A nanobody against a DUF4440 domain-containing protein from Thiotrichales

Target sequence: MKLIKVFALFLVLHGSAWAGAHFYLSQNKPEVLVVVDTSYAMKTKFSEVSDWIDDFESGSRYKTVVIGTDKALLGELSKLKAQSVIFRTAFGRMTDASLDRYAKYPAKERILLSDGTVKSKGWKVISF

Starting nanobody (VHH) sequence: EVQLVESGGGLVQAGGSLRLSCVASGITLADNFLAWYRQPPGNERDWVATIHKGFTTYADSVKGRFTVSRDNAKNTLYLQMNSLEPEDTATYYCWDANSDIWGQGTLVTVSS

A model of the two together, with the target as the first chain:
Amino acid sequence: MKLIKVFALFLVLHGSAWAGAHFYLSQNKPEVLVVVDTSYAMKTKFSEVSDWIDDFESGSRYKTVVIGTDKALLGELSKLKAQSVIFRTAFGRMTDASLDRYAKYPAKERILLSDGTVKSKGWKVISF
Amino acid sequence: EVQLVESGGGLVQAGGSLRLSCVASGITLADNFLAWYRQPPGNERDWVATIHKGFTTYADSVKGRFTVSRDNAKNTLYLQMNSLEPEDTATYYCWDANSDIWGQGTLVTVSS
Repeated sequence: MKLIKVFALFLVLHGSAWAGAHFYLSQNKPEVLVVVDTSYAMKTKFSEVSDWIDDFESGSRYKTVVIGTDKALLGELSKLKAQSVIFRTAFGRMTDASLDRYAKYPAKERILLSDGTVKSKGWKVISF
Repeated sequence: EVQLVESGGGLVQAGGSLRLSCVASGITLADNFLAWYRQPPGNERDWVATIHKGFTTYADSVKGRFTVSRDNAKNTLYLQMNSLEPEDTATYYCWDANSDIWGQGTLVTVSS
């Protein structure tokens, strides 16, 4: 009887710690800013970019993915009507200036999906 | 049900100022991604500015002249437009990215 009560208390304490950690992480998701190069040079790569974004989102349980492009900041990926929204106004131009508009966005991680021609400090570049 | 209503458009001389408002009903704007777009006569709809929480960003053509802001208590998005130029003539729309809802637009005409 005493061992059962001690074991039950142990389970409650550890279960409560797990539940608390899950709740905190679910309520305080860090934002990851993913900027998509929608220039004409990327046209043949849009499908691959879309697949990458799907894979990235599926692995991002405790992160909020925010999508921007060379042309606009679009919003949370999970709240976009469809991924096709990202390419709706394609054929912009990715430059250092395009990235500078996001410089103060409070993101934990910054990822640029592009062809590798633009590189900037503080951005993880994924080339296609 | 969910509506965004723009107001504050009108005729103004170059160098003048206007403040546009976008009042939401049926939805709480809060920390949504909110944006202003504009459509010049005979042209496509162009992005102007986005606000999310305390972050704002602007198209290069309006940076330094326009300021986007939000009043959560009034459930209203604002665009303060200063140093207006004739090329700023357009119908201005607000957009809530979280619901993908657009307003009906408000016309701004800047005369030289």

The site combined a strand surface, including the target's Val66 and Leu74 to Glu76, with loops carrying Leu73, Lys81 and Lys104 to Pro106, and helical residues such as Arg88 and Arg101. The binder met it with Phe33 in CDR1, framework Trp47, Thr50, His52, Phe55 and Thr57 in CDR2, and Asp100 in CDR3. Numbering is sequential along each chain and follows no antibody scheme. All structures and outcomes here were computed, and none was tested by experiment. Each trial mutated the incumbent, the best binder so far, and was compared with it.

In the first trial, Thr50→Ala made the binder far inferior to the incumbent in predicted binding. This CDR2 threonine had packed against the target's Leu73, and with alanine the complex could not be modelled reliably. Losing both a methyl and a hydroxyl probably left the leucine poorly supported.

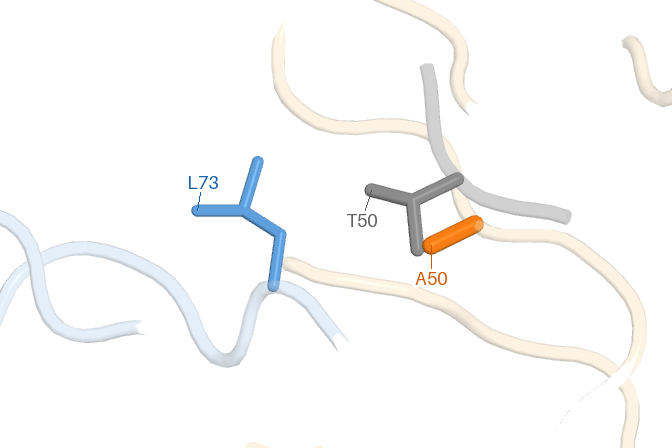
Thr50→Ala beside the target's Leu73, with the old side chain in gray, the new one in orange and target residues in blue. Here and below, any dashes link polar atoms that lie close in one sampled model; the text counts only contacts that most of the models share.

The predicted affinity of the Phe55→Arg variant came out far behind. The CDR2 ring had lain against the target's Leu73, Lys104, Tyr105 and Pro106, whereas the variant found no dependable pose. A flexible, charged chain was presumably a poor replacement on this largely nonpolar patch.

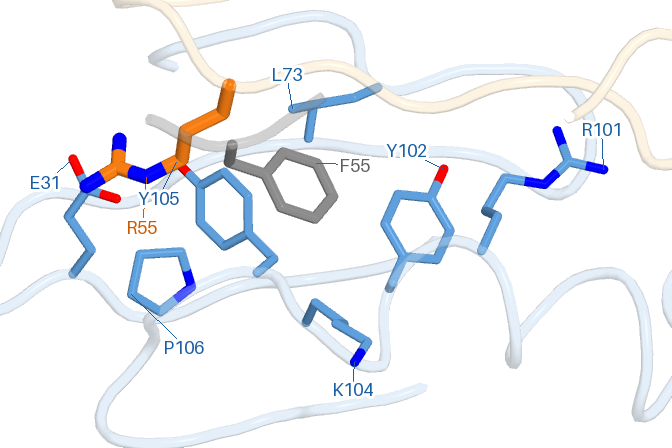
Phe55→Arg with nearby target residues, including Leu73, Lys104, Tyr105 and Pro106.

With Ala30→Glu, computed affinity held roughly steady, and the incumbent stayed. Neither residue made lasting contact from this CDR1 position. Elsewhere, the binder's Asp100 switched its salt bridge from the target's Lys81 to Arg88, binder Trp95 gained target Val85, and binder Thr57 left target Leu73, with no evident net benefit.

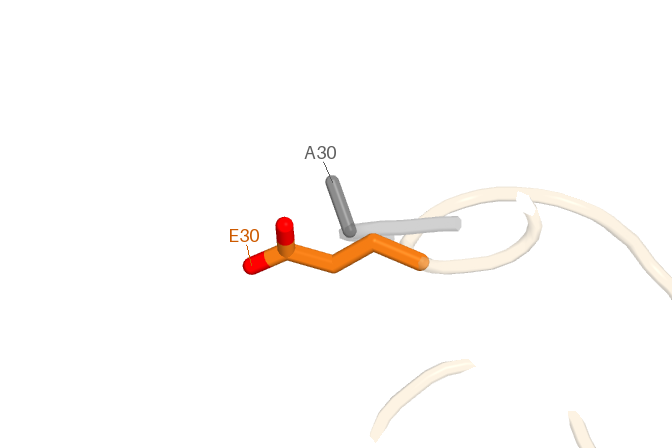
Ala30→Glu, with no target residue close enough to be drawn.

Once His52→Arg was made, the modelled interaction was preserved at about the same strength, and the mutation was not retained. Histidine had packed against the target's Tyr105. Arginine hydrogen-bonded to that tyrosine and formed salt bridges with the target's Glu31 and Glu76, but the binder's Thr57 lost its hydrogen bond to the backbone of target Arg101. That loss, and the cost of stripping water from charged groups, may have offset the new pairs.

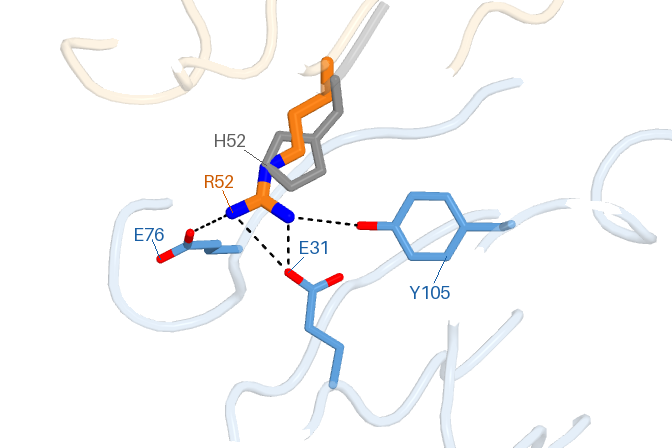
His52→Arg with the target's Glu31, Glu76 and Tyr105.

The pair Phe55→Asn + Ala97→Val was predicted to underperform the incumbent by a wide margin. Phe55 had covered the patch around the target's Pro106, while Ala97, in CDR3, had only grazed the target's Leu74 and Lys79. The variant could not be placed with confidence. Loss of the ring was a plausible cause, although the valine's share could not be separated.

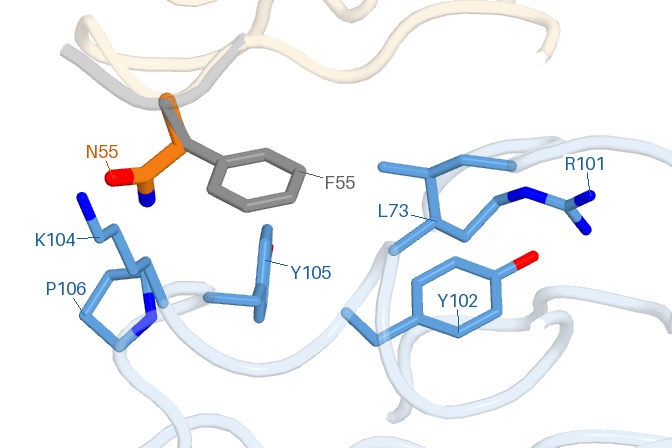
Phe55→Asn, laid onto the earlier design's pose, near the target's Leu73, Tyr105 and Pro106.

Phe33→His gave a looser predicted binder. From CDR1, phenylalanine had reached across the target's Val66, Leu73, Gly75, Glu76 and Tyr105. Histidine yielded no reliable pose, suggesting that a smaller, more polar ring could not cover this surface as well.

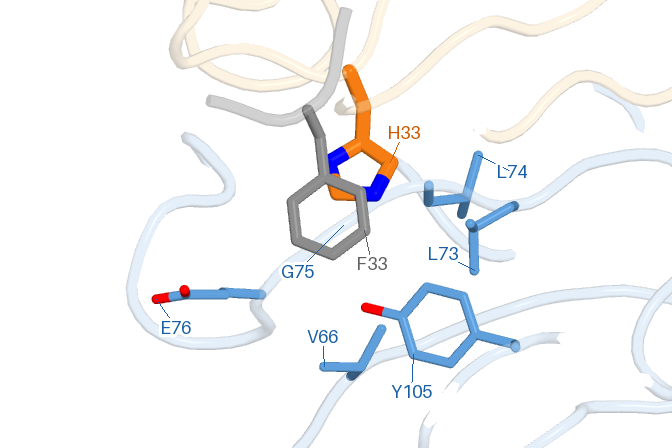
Phe33→His with the target's Val66, Leu73 to Glu76 and Tyr105.

In terms of predicted binding, Phe55→Glu left the binder far inferior. No trustworthy complex emerged to replace the ring's packing around the target's Tyr105 and Pro106, although Lys104 and Arg101 offered positive charges nearby. Since both charges had now fared badly here, the position appeared to need a broad nonpolar face.

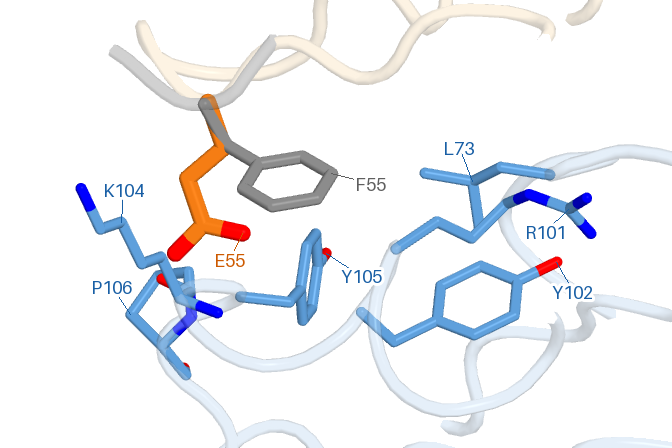
Phe55→Glu, laid onto the earlier design's pose, near the target's Arg101, Lys104, Tyr105 and Pro106.

The computed affinity of the Thr57→Val variant came out far ahead, and it became the incumbent. Threonine had touched the target's Leu73 and hydrogen-bonded to the backbone of Arg101. Valine, of nearly the same shape but with a methyl for the hydroxyl, gave up that bond and packed against Leu73, Arg101 and Tyr102. This recess apparently preferred carbon to a polar group. Meanwhile the binder's Asp100 gained a salt bridge with target Arg88, and binder Phe55 kept only its contact with target Pro106.

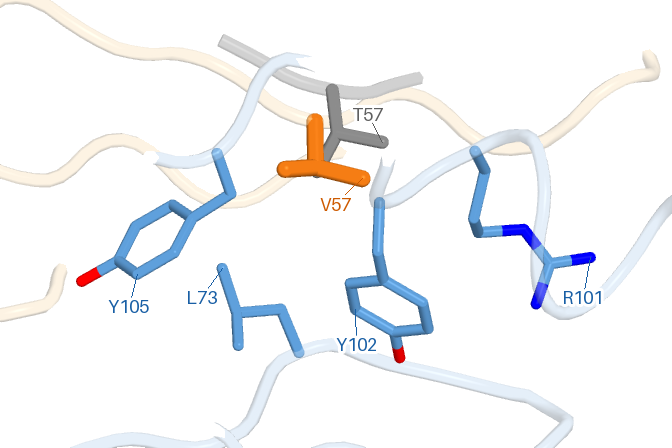
Thr57→Val with the target's Leu73, Arg101, Tyr102 and Tyr105.

With Ser99→Arg, predicted affinity fell sharply. Both residues only brushed the target's Lys81 from CDR3, and the binder's Val57 lost its contact with target Tyr102. Repulsion from a region rich in positive charge was possible, but the contacts alone did not account for so large a drop.

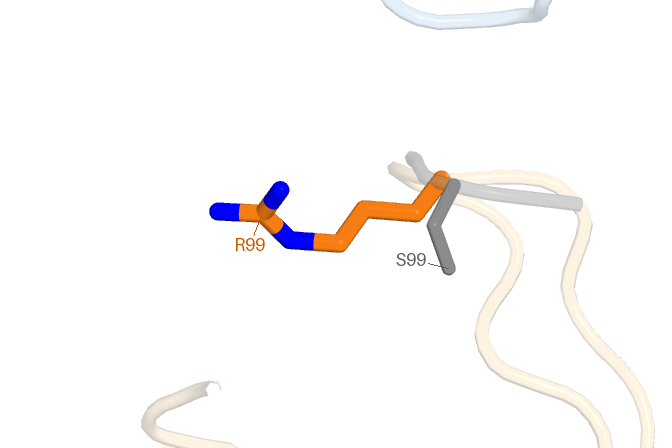
Ser99→Arg, with no target residue near enough to be shown.

Once Phe55→Tyr + Val57→Ile was introduced, the modelled interaction was weakened. Tyrosine rested on the target's Pro106 as phenylalanine had, and isoleucine kept the valine's partners while adding target Tyr105. More contact thus brought no advantage. The extra hydroxyl or the extra carbon may have strained the fit, but neither was tested alone.

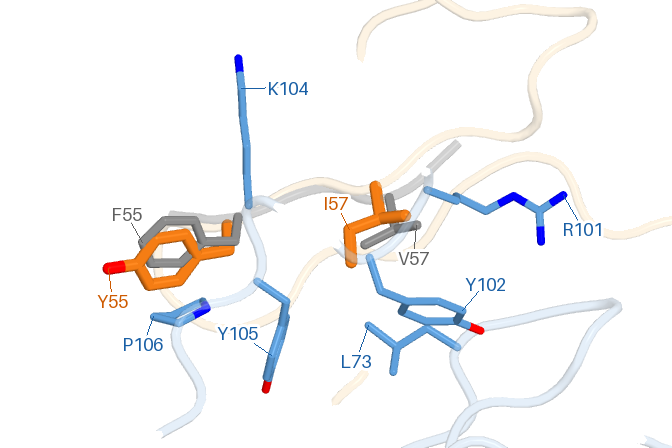
Phe55→Tyr + Val57→Ile with the target's Leu73, Arg101, Tyr102 and Lys104 to Pro106.

Phe33→Ile fell far short of the incumbent in the prediction. The ring's contacts, from the target's Val66 to Tyr105, gave way to an uncertain pose. Hydrophobicity alone seemed insufficient, perhaps because a branched chain lacks the reach and flat face of a phenyl ring.

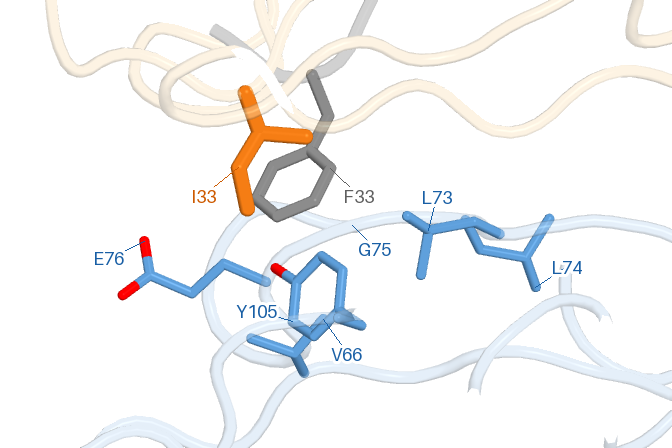
Phe33→Ile with the target's Val66, Leu73 to Glu76 and Tyr105.

Asp31→Asn + Ser99→Asn produced a much looser predicted binder. Position 31 in the binder's CDR1 had no stable contact before or after, and position 99 lost its slight touch on target Lys81. The binder's Phe55 regained the target's Leu73, Lys104 and Tyr105, but binder Val57, Trp95 and Asn98 let go of target Tyr102, Leu74 and Lys79, respectively. The binder may have shifted at the expense of CDR3, though neither mutation could be singled out.

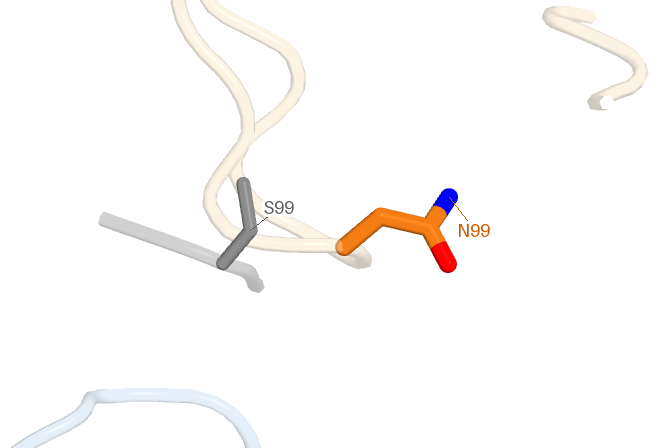
Ser99→Asn, with no target residue within drawing distance.

For predicted binding, Phe33→Met + Asn98→Ser made the binder far inferior. Phe33 had spanned the patch around the target's Leu73 and Gly75, and Asn98 had leaned on target Lys79. No convincing pose remained. The result fitted a need for phenylalanine at position 33, but shortening the CDR3 side chain could also have contributed.

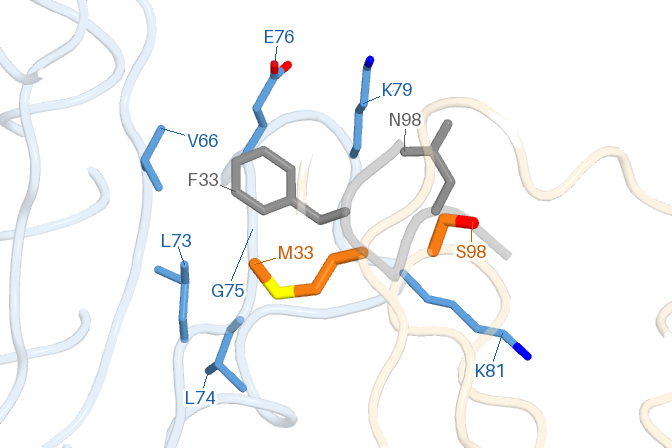
Phe33→Met + Asn98→Ser with the target's Val66, Leu73 to Glu76, Lys79 and Lys81.

The predicted affinity of the Leu29→Ile + Ala97→Ser variant came out ahead, and it became the incumbent, carrying Val57 along. Ala97 had only skimmed the target's Leu74 and Lys79 to Lys81, whereas serine hydrogen-bonded to the backbone of Leu74. A small hydroxyl can satisfy an exposed backbone group with little added bulk. That bond was a likely source of the gain, but an indirect effect of Ile29 in CDR1 could not be excluded, although it, like leucine, made no persistent contact.

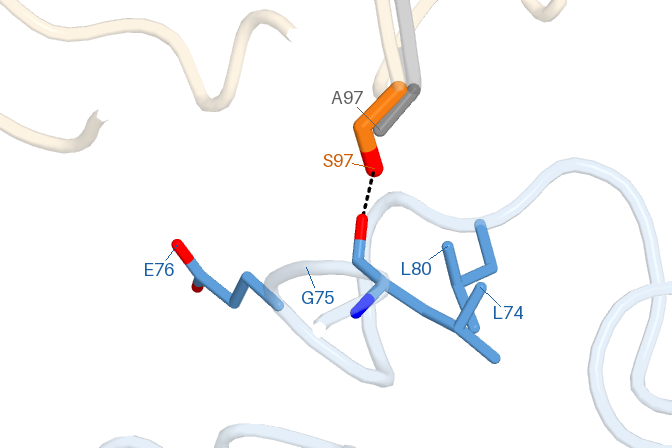
Ala97→Ser with the target's Leu74, Gly75, Glu76 and Leu80.

When Phe33→Ile was tried on this incumbent, computed affinity again fell steeply. The ring's packing on the target's Val66, Leu73, Gly75, Glu76 and Tyr105 was once more replaced by no reliable pose. The two newly retained mutations evidently could not compensate for it.

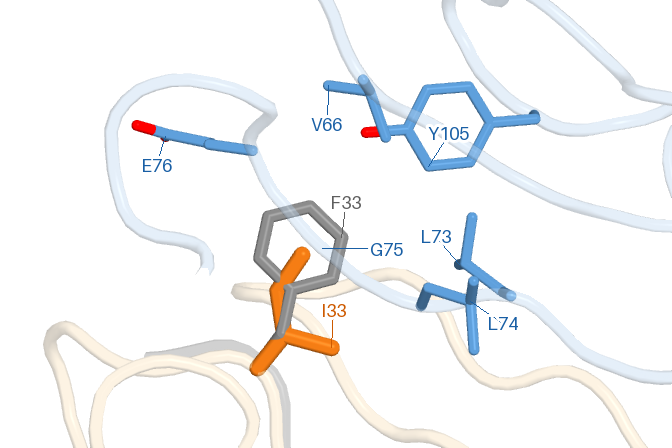
Phe33→Ile in the updated binder, with the target's Val66, Leu73 to Glu76 and Tyr105.

Once Asp100→Arg was made, the predicted interaction was severely undermined. Aspartate had packed against the target's Lys81 and formed a salt bridge with Arg88; arginine kept only the packing. The binder's Trp95 lost target Leu74 and Val85, and binder Val57 lost target Tyr102. Binder His52 gained a hydrogen bond to target Glu31, and binder Phe55 regained target Leu73 and Lys104, but these did not make up the difference. Reversing the charge probably pushed CDR3 away from its basic neighbours.

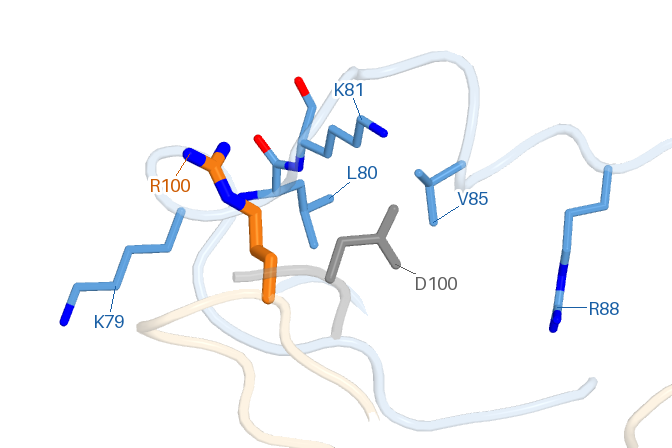
Asp100→Arg with the target's Lys79, Leu80, Lys81, Val85 and Arg88.

The best design overall carried Leu29→Ile + Thr57→Val + Ala97→Ser. It had a confidently modelled interface and was predicted to bind far better than the starting nanobody.

Final sequence: EVQLVESGGGLVQAGGSLRLSCVASGITIADNFLAWYRQPPGNERDWVATIHKGFTVYADSVKGRFTVSRDNAKNTLYLQMNSLEPEDTATYYCWDSNSDIWGQGTLVTVSS

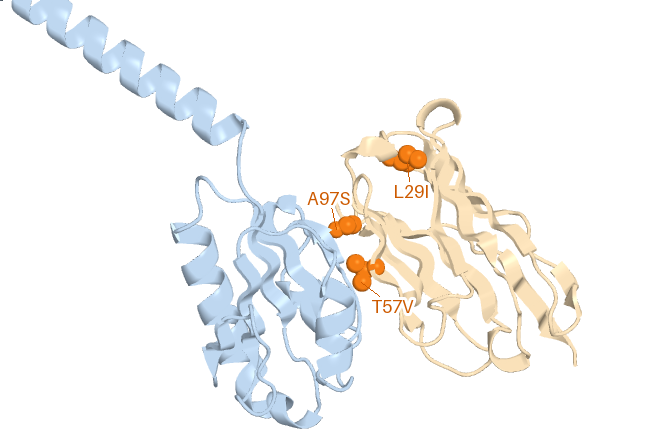
The final complex, with the target in pale blue, the binder in pale orange and the side chains that differ from the start as orange spheres.

The predictions favored a binder that surrounded the target's Leu73 with closely fitted side chains. Binder position 33 did best with phenylalanine, and position 50 with threonine, which in the final model also hydrogen-bonded to the Leu73 backbone. Position 57 preferred a compact, nonpolar valine against the target's Arg101, Tyr102 and Tyr105, and position 55 a phenyl ring on Tyr105 and Pro106. Framework Trp47 packed against the target's Lys71, Ala72 and Arg101, and framework Asp60 paired with that arginine, though neither was varied.

In CDR3, the predictions favored an acidic residue at position 100 facing the target's Arg88, and probably a small hydroxyl at 97 for the Leu74 backbone, with Trp95 and Asn98 packing alongside. They disfavored histidine or aliphatic chains at binder position 33, alanine at 50, either charge at 55, and arginine at 99 or 100. Additional salt bridges from position 52 brought no predicted gain, while the clearest improvement came from exchanging a single hydroxyl for a methyl on a nonpolar surface.